The starting design is a 92-residue minibinder that rests its second and third helices against a Bacteroidota cytochrome c, mostly against its loops.

Target sequence: MKKRVLPFFAIAALAIACGQSSTPATETTAPAAEPATEAAAPAPEATATVEVPAEINDLLNKHTCLTCHSATEKIIGPPYQEVAAKNYTDEQIVELIHAPKPEHWPDYPPMAPLPNVPKEDAMKIAGWINSLK

Starting binder sequence: MYRRMIRELREVLRKLRALYADDPDNMQLENSINKVEYYIELFAEALAAQGTQPSPKRDRMYEEFFILFSRGQNRIIRENARARARRRAAAQ

Predicted complex (target, then binder):
């Protein structure tokens, strides 16, 4: 048996009447209709208002930073603009990439340590982050 | 809640490991595996602490995090599975 027995109901989802402001149209087709271009999938780069150099964007993707961060908006971790405002040095940011200190950001979930990021890559990322001050 | 999230992350981990075995130089997959392993342990610690160190704020934050993190990992899995399929088709 499947487990579809309940939700439905909670149609309450019917919150509907409300949010939607933008609700209805988007979800229905996303999956099936646009299989044409997979290239679109990798497009979740930094936001349009902050330019991310191509080299930096490649590093951020290679080390899976963009699954949790963006330059200007909160996703899971702090936006890089907020990190820049903490006035860390580049070296401090490298250390935090390798061994994060969650107590600096108590309103965010802990960032997983990334000790395998090469120092050279981490320094380039750190310099770019600090350029956002 | 944590037991379900851990079970789901273990399934994500299994899929990542299978892709990584077929693409062992892929840093994106290696990093994803390390992150998933870390969060499985983090959630296990939070589960163990619920009775002695309750924190509804942490639990809410971790559940919201899990939703977004899982979505990102599943996208990485889909993209890498497609890449593997293309490599296999090209090798035929």
């Amino acid at each position: 048996m499947k487990k579809r027995v309940l939700p439905f109901f909670a149609i309450a989802a019917l919150a509907i009447a409300c949010g939607q402001s933008s609700t209805p149209a988007t979800e229905t087709t996303a999956p099936a209709a646009e299989p044409a271009t997979e290239a679109a999938a990798p497009a979740p780069e930094a936001t349009a208002t902050v330019e991310v150099p191509a080299e930096i964007n490649d590093l951020l993707n290679k080390h899976t930073c963009l699954t949790c961060h963006s330059a200007t908006e909160k996703i899971i971790g702090p936006p890089y603009q907020e990190v820049a405002a903490k006035n860390y040095t580049d070296e401090q940011i490298v250390e935090l990439i390798h061994a994060p200190k969650p107590e600096h950001w108590p309103d965010y979930p802990p960032m997983a340590p990334l000790p395998n990021v090469p120092k050279e890559d981490a320094m380039k990322i750190a310099g770019w982050i600090n350029s956002l001050k | 809640m944590y037991r379900r999230m851990i079970r789901e992350l273990r399934e994500v981990l299994r899929k990542l490991r299978a892709l990584y075995a077929d693409d062992p130089d892929n840093m994106q997959l290696e990093n994803s595996i390390n992150k998933v392993e870390y969060y499985i342990e983090l959630f296990a610690e939070a589960l163990a602490a619920q009775g002695t160190q309750p924190s509804p704020k942490r639990d809410r934050m971790y559940e919201e995090f899990f939703i977004l993190f899982s979505r990102g990992q599943n996208r990485i899995i889909r993209e890498n599975a497609r890449a593997r399929a293309r490599r296999r088709a090209a090798a035929q």

All structures here are computed, and every effect on binding is a prediction rather than a measurement.

On binder helix 2, Met27, Gln28, Asn31 and Lys35 meet the target around Lys62 and Thr64, while the binder's Tyr38, Tyr39 and Leu42 follow the target's proline-rich loop from Pro110 to Pro113. On helix 3, Lys57 forms a salt bridge with target Asp107, and the binder's Met61, Tyr62, Phe65 and Leu68 cover target Ile76 and Tyr108 to Pro110. Each mutant is built on and compared with the baseline, the best design so far. Substituted residues always belong to the binder.

True or false: a mutant with leucine in place of Glu79 and threonine in place of Arg82 would outperform the baseline? False, the two are predicted to tie, so the baseline stays. Neither helix 3 position has a lasting contact with the target, before or after.

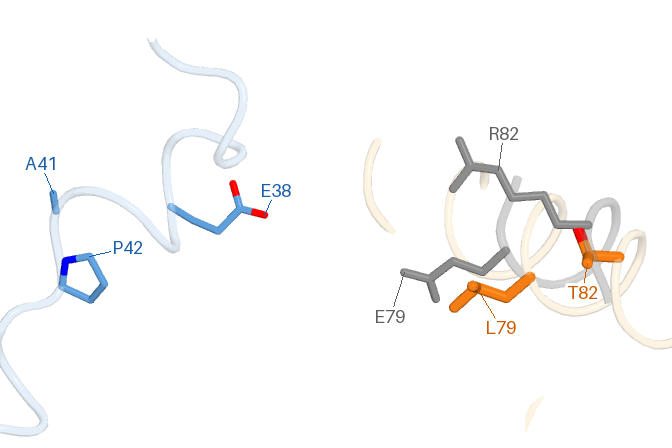
Leucine and threonine (orange) in place of Glu79 and Arg82 (gray), with target Glu38, Ala41 and Pro42 (blue). In every panel, a dashed line is a polar contact in that particular model; the text counts only contacts that most of the models share.

What happens to binding with tyrosine in place of Lys35? Predicted binding is roughly unchanged, and lysine stays. Both side chains reach from helix 2 to target Ala112 and Leu114 and hydrogen-bond to the Thr64 backbone. Tyrosine gives up a bond to that threonine's side chain for one to the target's His63 backbone, apparently an even trade.

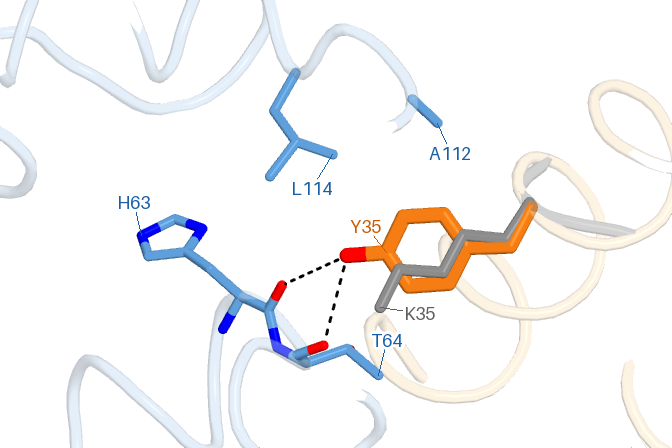
Tyrosine in place of Lys35, overlaid, with target His63, Thr64, Ala112 and Leu114.

How would you describe the impact of methionine in place of Phe65? Strongly positive, by prediction, and this mutant becomes the baseline. The helix 3 side chain still lies against target Ile76 and Pro109, but helix 2 gains contacts with target Asn61, Leu114 and Asn116. A flexible hydrophobic chain may let the whole binder settle better than a rigid ring does.

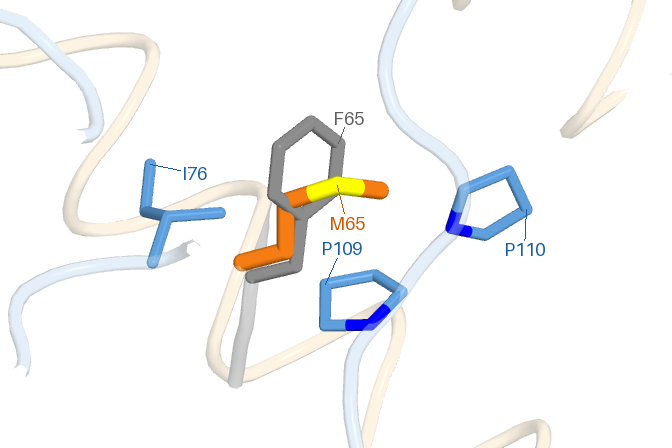
Methionine in place of Phe65, with target Ile76, Pro109 and Pro110.

True or false: valine in place of Phe69 would beat the baseline? False, it is predicted to bind far worse and is dropped. The helix 3 ring only grazes target Cys68 and Ile76, and valine reaches just the latter. Binder Asn31 and Lys35 also lose touch with target Leu114, suggesting that the ring's bulk helps position the wider interface.

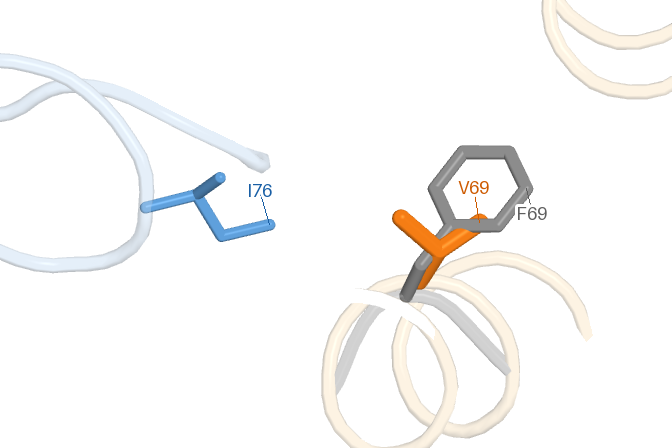
Valine in place of Phe69, overlaid, with target Ile76.

What happens if we go with phenylalanine in place of Leu68? Predicted binding gets weaker, so leucine stays. From helix 3, the ring keeps leucine's contact with target Ile76 and adds Ile75. Touching more of the target does not ensure a better fit, and the contacts alone do not explain the loss.

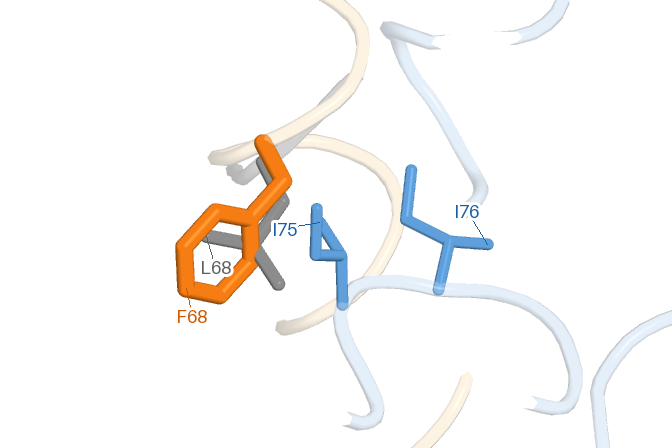
Phenylalanine in place of Leu68, with target Ile75 and Ile76.

What is the impact of methionine in place of Gln28? Negligible in the prediction, so glutamine stays. This helix 2 position keeps its backbone hydrogen bond with target Lys62 and exchanges a bond to the target's Asn61 backbone for packing against Asn61 and Thor64. Binder Asn31 loses its bond to target Lys62, so the added packing may just offset the polar losses.

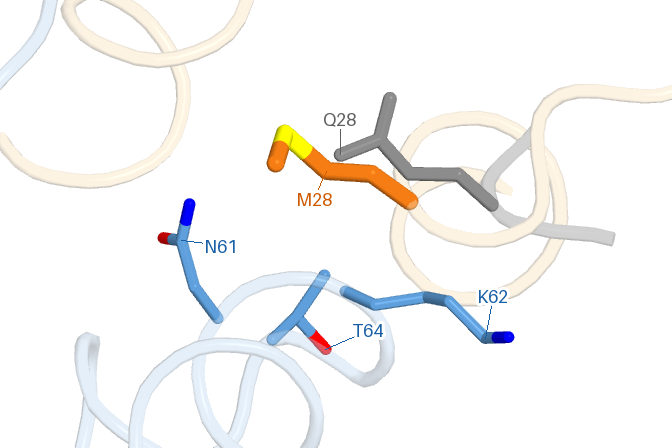
Methionine in place of Gln28, with target Asn61, Lys62 and Thor64.

True or false: tyrosine in place of Gln28 would outperform the baseline? False, it is predicted to fall far short and is discarded. Like methionine, tyrosine leans on target Asn61 and Thr64, but it also forfeits the backbone bond with Lys62. Binder Met27 loses target Lys62 and Asn116, and binder Glu30 its bond to Asn116, as though the stiff ring pries this end of the helix away.

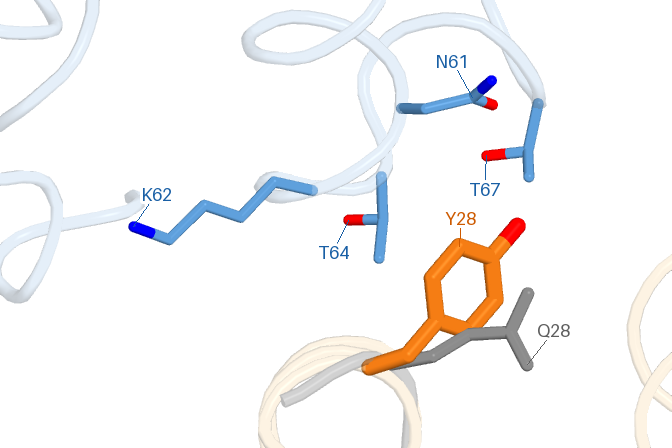
Tyrosine in place of Gln28, overlaid, with target Asn61, Lys62, Thr64 and Thr67.

What happens to binding with isoleucine in place of Met61? It is predicted to weaken, and methionine stays. Methionine stretches from helix 3 across target Asp107, Tyr108 and Pro109, whereas isoleucine meets only Pro109. The shorter, branched chain probably lacks the reach for this loop.

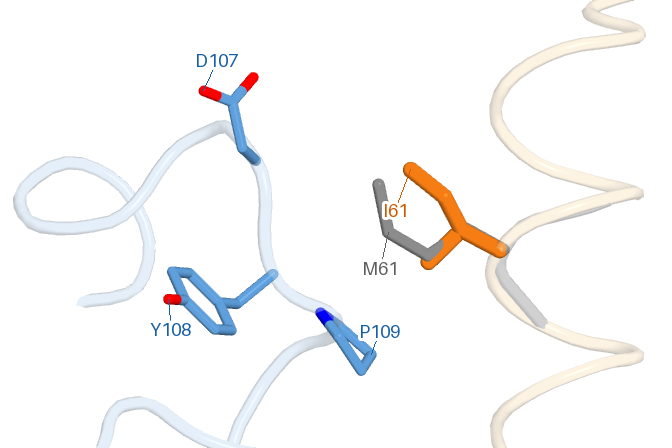
Isoleucine in place of Met61, overlaid, with target Asp107, Tyr108 and Pro109.

How would you describe the impact of glutamine in place of Lys35 together with methionine in place of Gln73? Positive, by prediction, and both enter the baseline. Glutamine keeps a hydrogen bond to target Thr64 and contact with Ala112 and Leu114, giving up lysine's bonds to Thr67 and the Thr64 backbone. On helix 3, position 73 brushes target Thr67 either way. A neutral residue at 35 may suit its partly nonpolar surroundings, but neither substitution can be credited alone.

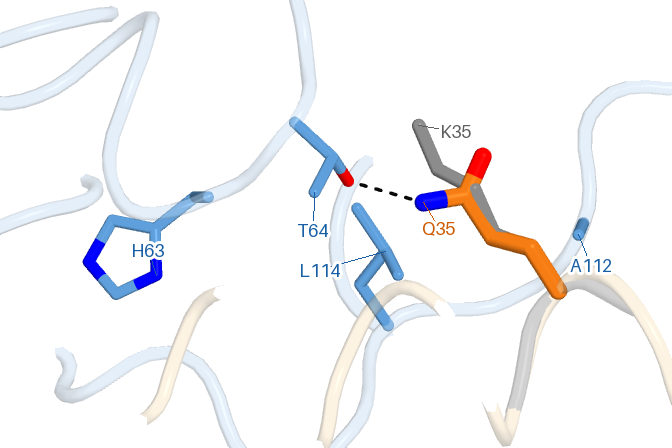
Glutamine in place of Lys35, overlaid, with target His63, Thr64, Ala112 and Leu114.

True or false: asparagine in place of Leu68 with valine in place of Phe69 would beat the baseline? False, predicted binding is far weaker, and neither is kept. Asparagine sets a polar amide against the target's hydrophobic Ile75 and Ile76, and binder Tyr39 loses its bond to the target's Pro110 backbone. Valine, like the ring, only skims target Thr67 and Ile76, but it is very costly alone in the earlier mutant, so asparagine's share is unclear.

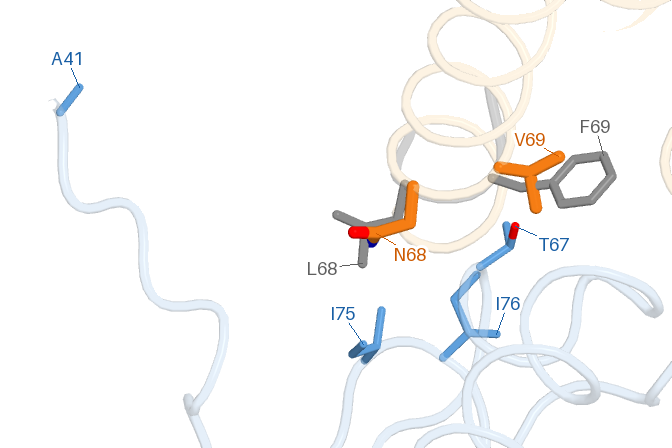
Asparagine and valine in place of Leu68 and Phe69, with target Thr67, Ile75 and Ile76.

What happens if we go with leucine in place of Asn34? Predicted binding improves, and leucine joins the baseline. At this helix 2 position, asparagine grazes target Asn116, and leucine also brushes Pro115. Such light contacts explain little, though leucine's greater preference for helices and a nonpolar surface near the proline may help.

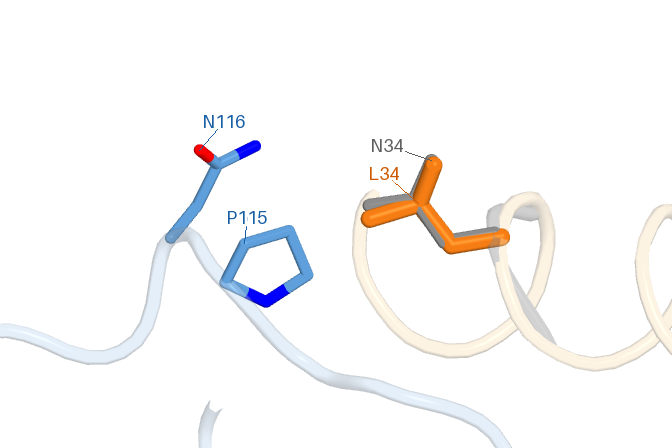
Leucine in place of Asn34, with target Pro115 and Asn116.

What is the impact of phenylalanine in place of Tyr38 plus valine in place of the binder's own Ile76? The predicted effect is negligible, and neither is carried forward. The helix 2 ring still covers target Pro110, Ala112 and Pro113 and adds Met111, hinting that the hydroxyl is dispensable. On helix 3, valine loses only faint contacts with target Thr64 and Thr67.

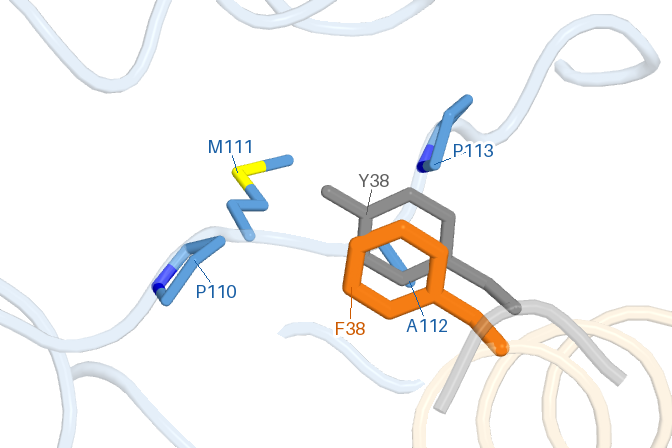
Phenylalanine in place of Tyr38, with target Pro110 through Pro113.

True or false: glutamate in place of Asp25 would outperform the baseline? False, a tie is predicted, and aspartate stays. The binder shifts on the target, but this loop residue keeps its charge and makes no persistent target contact in either form.

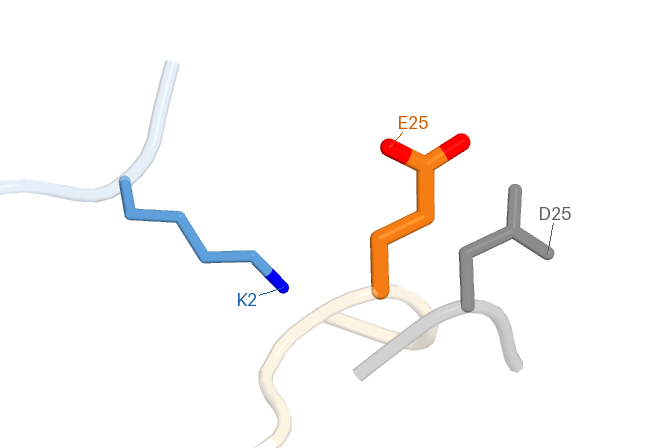
Glutamate in place of Asp25, with target Lys2.

What happens to binding with leucine in place of Met27? It is predicted to get much weaker, so methionine stays. Methionine on helix 2 spans target Lys62, His63 and Asn116, while leucine holds only Lys62 and the binder changes position. The longer, unbranched chain seems to tie separate stretches of the target to the binder.

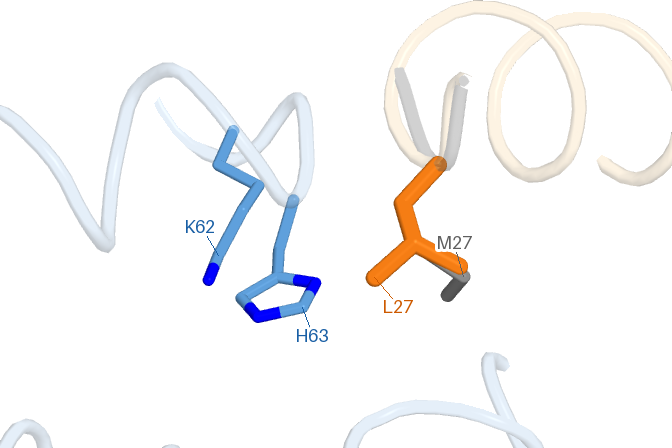
Leucine in place of Met27, overlaid, with target Lys62 and His63.

How would you describe the impact of aspartate in place of Glu30? Negligible, as computed, leaving the baseline unchanged. Either acid hydrogen-bonds from helix 2 to target Asn116, so the shorter one apparently reaches well enough.

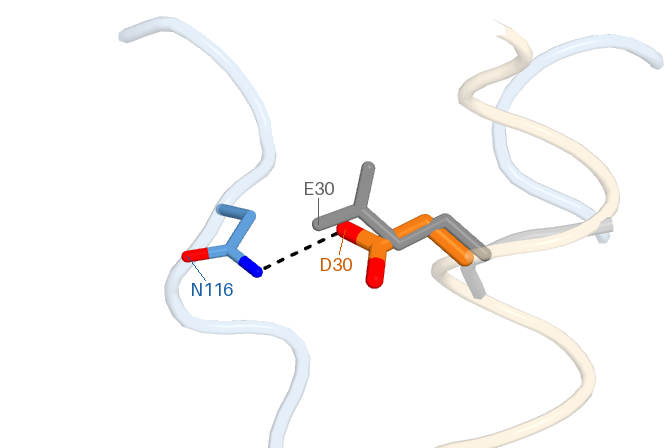
Aspartate in place of Glu30, with target Asn116.

True or false: glutamate in place of Met65 would beat the baseline? False, it is expected to bind far worse and is rejected. Glutamate still sits against target Ile76 and Pro109, whose nonpolar side chains probably cannot repay the cost of taking a charge out of water. Binder Tyr39 also loses its hold on target Ala112.

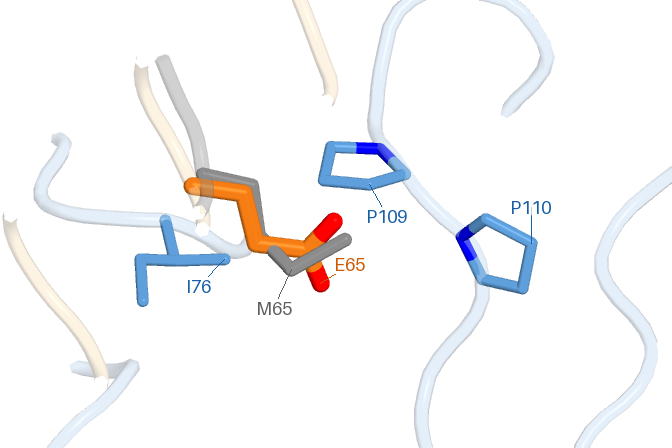
Glutamate in place of Met65, with target Ile76, Pro109 and Pro110.

What happens if we go with tyrosine in place of Leu68? Predicted binding weakens, and leucine stays. Both residues now touch target Ile75 and Ile76, so the contacts give no clear cause. Together with the phenylalanine result, this suggests that the patch suits a compact aliphatic chain better than a ring.

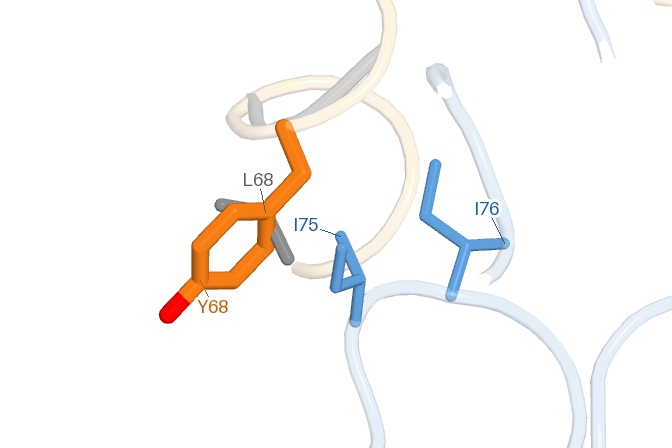
Tyrosine in place of Leu68, with target Ile75 and Ile76.

The best design overall carries leucine in place of Asn34, glutamine in place of Lys35, and methionine in place of both Phe65 and Gln73. It is predicted to bind far better than the starting design, and its interface is modelled with confidence.

Final binder sequence: MYRRMIRELREVLRKLRALYADDPDNMQLENSILQVEYYIELFAEALAAQGTQPSPKRDRMYEEMFILFSRGMNRIIRENARARARRRAAAQ

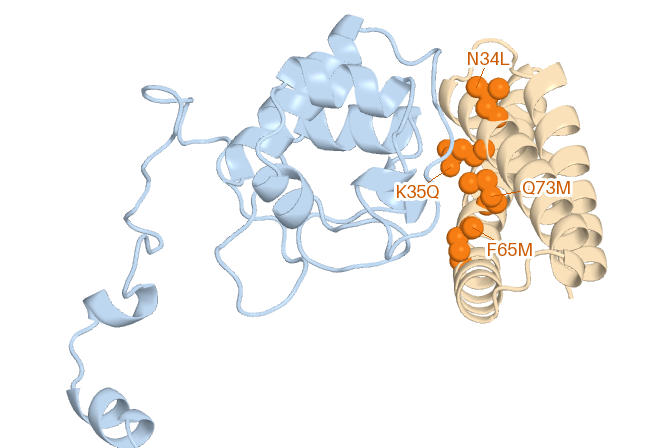
The final complex, with the target pale blue, the binder pale orange and the substituted side chains as orange spheres.

Against this target, the predictions favor hydrophobic side chains of suitable shape, supported by hydrogen bonds. Flexible methionine is preferred at binder position 27, bridging target Lys62, His63 and Asn116; at 61, along target Asp107 to Pro109; and at 65, against target Ile76 and Pro109. They also favor leucine at 34 and 68, phenylalanine at 69 despite its modest contact, and Gln35 paired with Met73.

Binder position 38 accepts tyrosine or phenylalanine over the proline-rich loop, 30 accepts either acid, and 28 accepts glutamine or methionine, which both preserve the backbone bond to target Lys62. The bonds from binder Tyr39 to the target's Pro110 and Ala112 backbone and the salt bridge from binder Lys57 to target Asp107 remain in the final design, though no mutant tests them directly. The predictions argue against branched replacements for Met27 and Met61, aromatic rings at 28, 65 and 68, shrinking Phe69 to valine, and a negative charge at 65.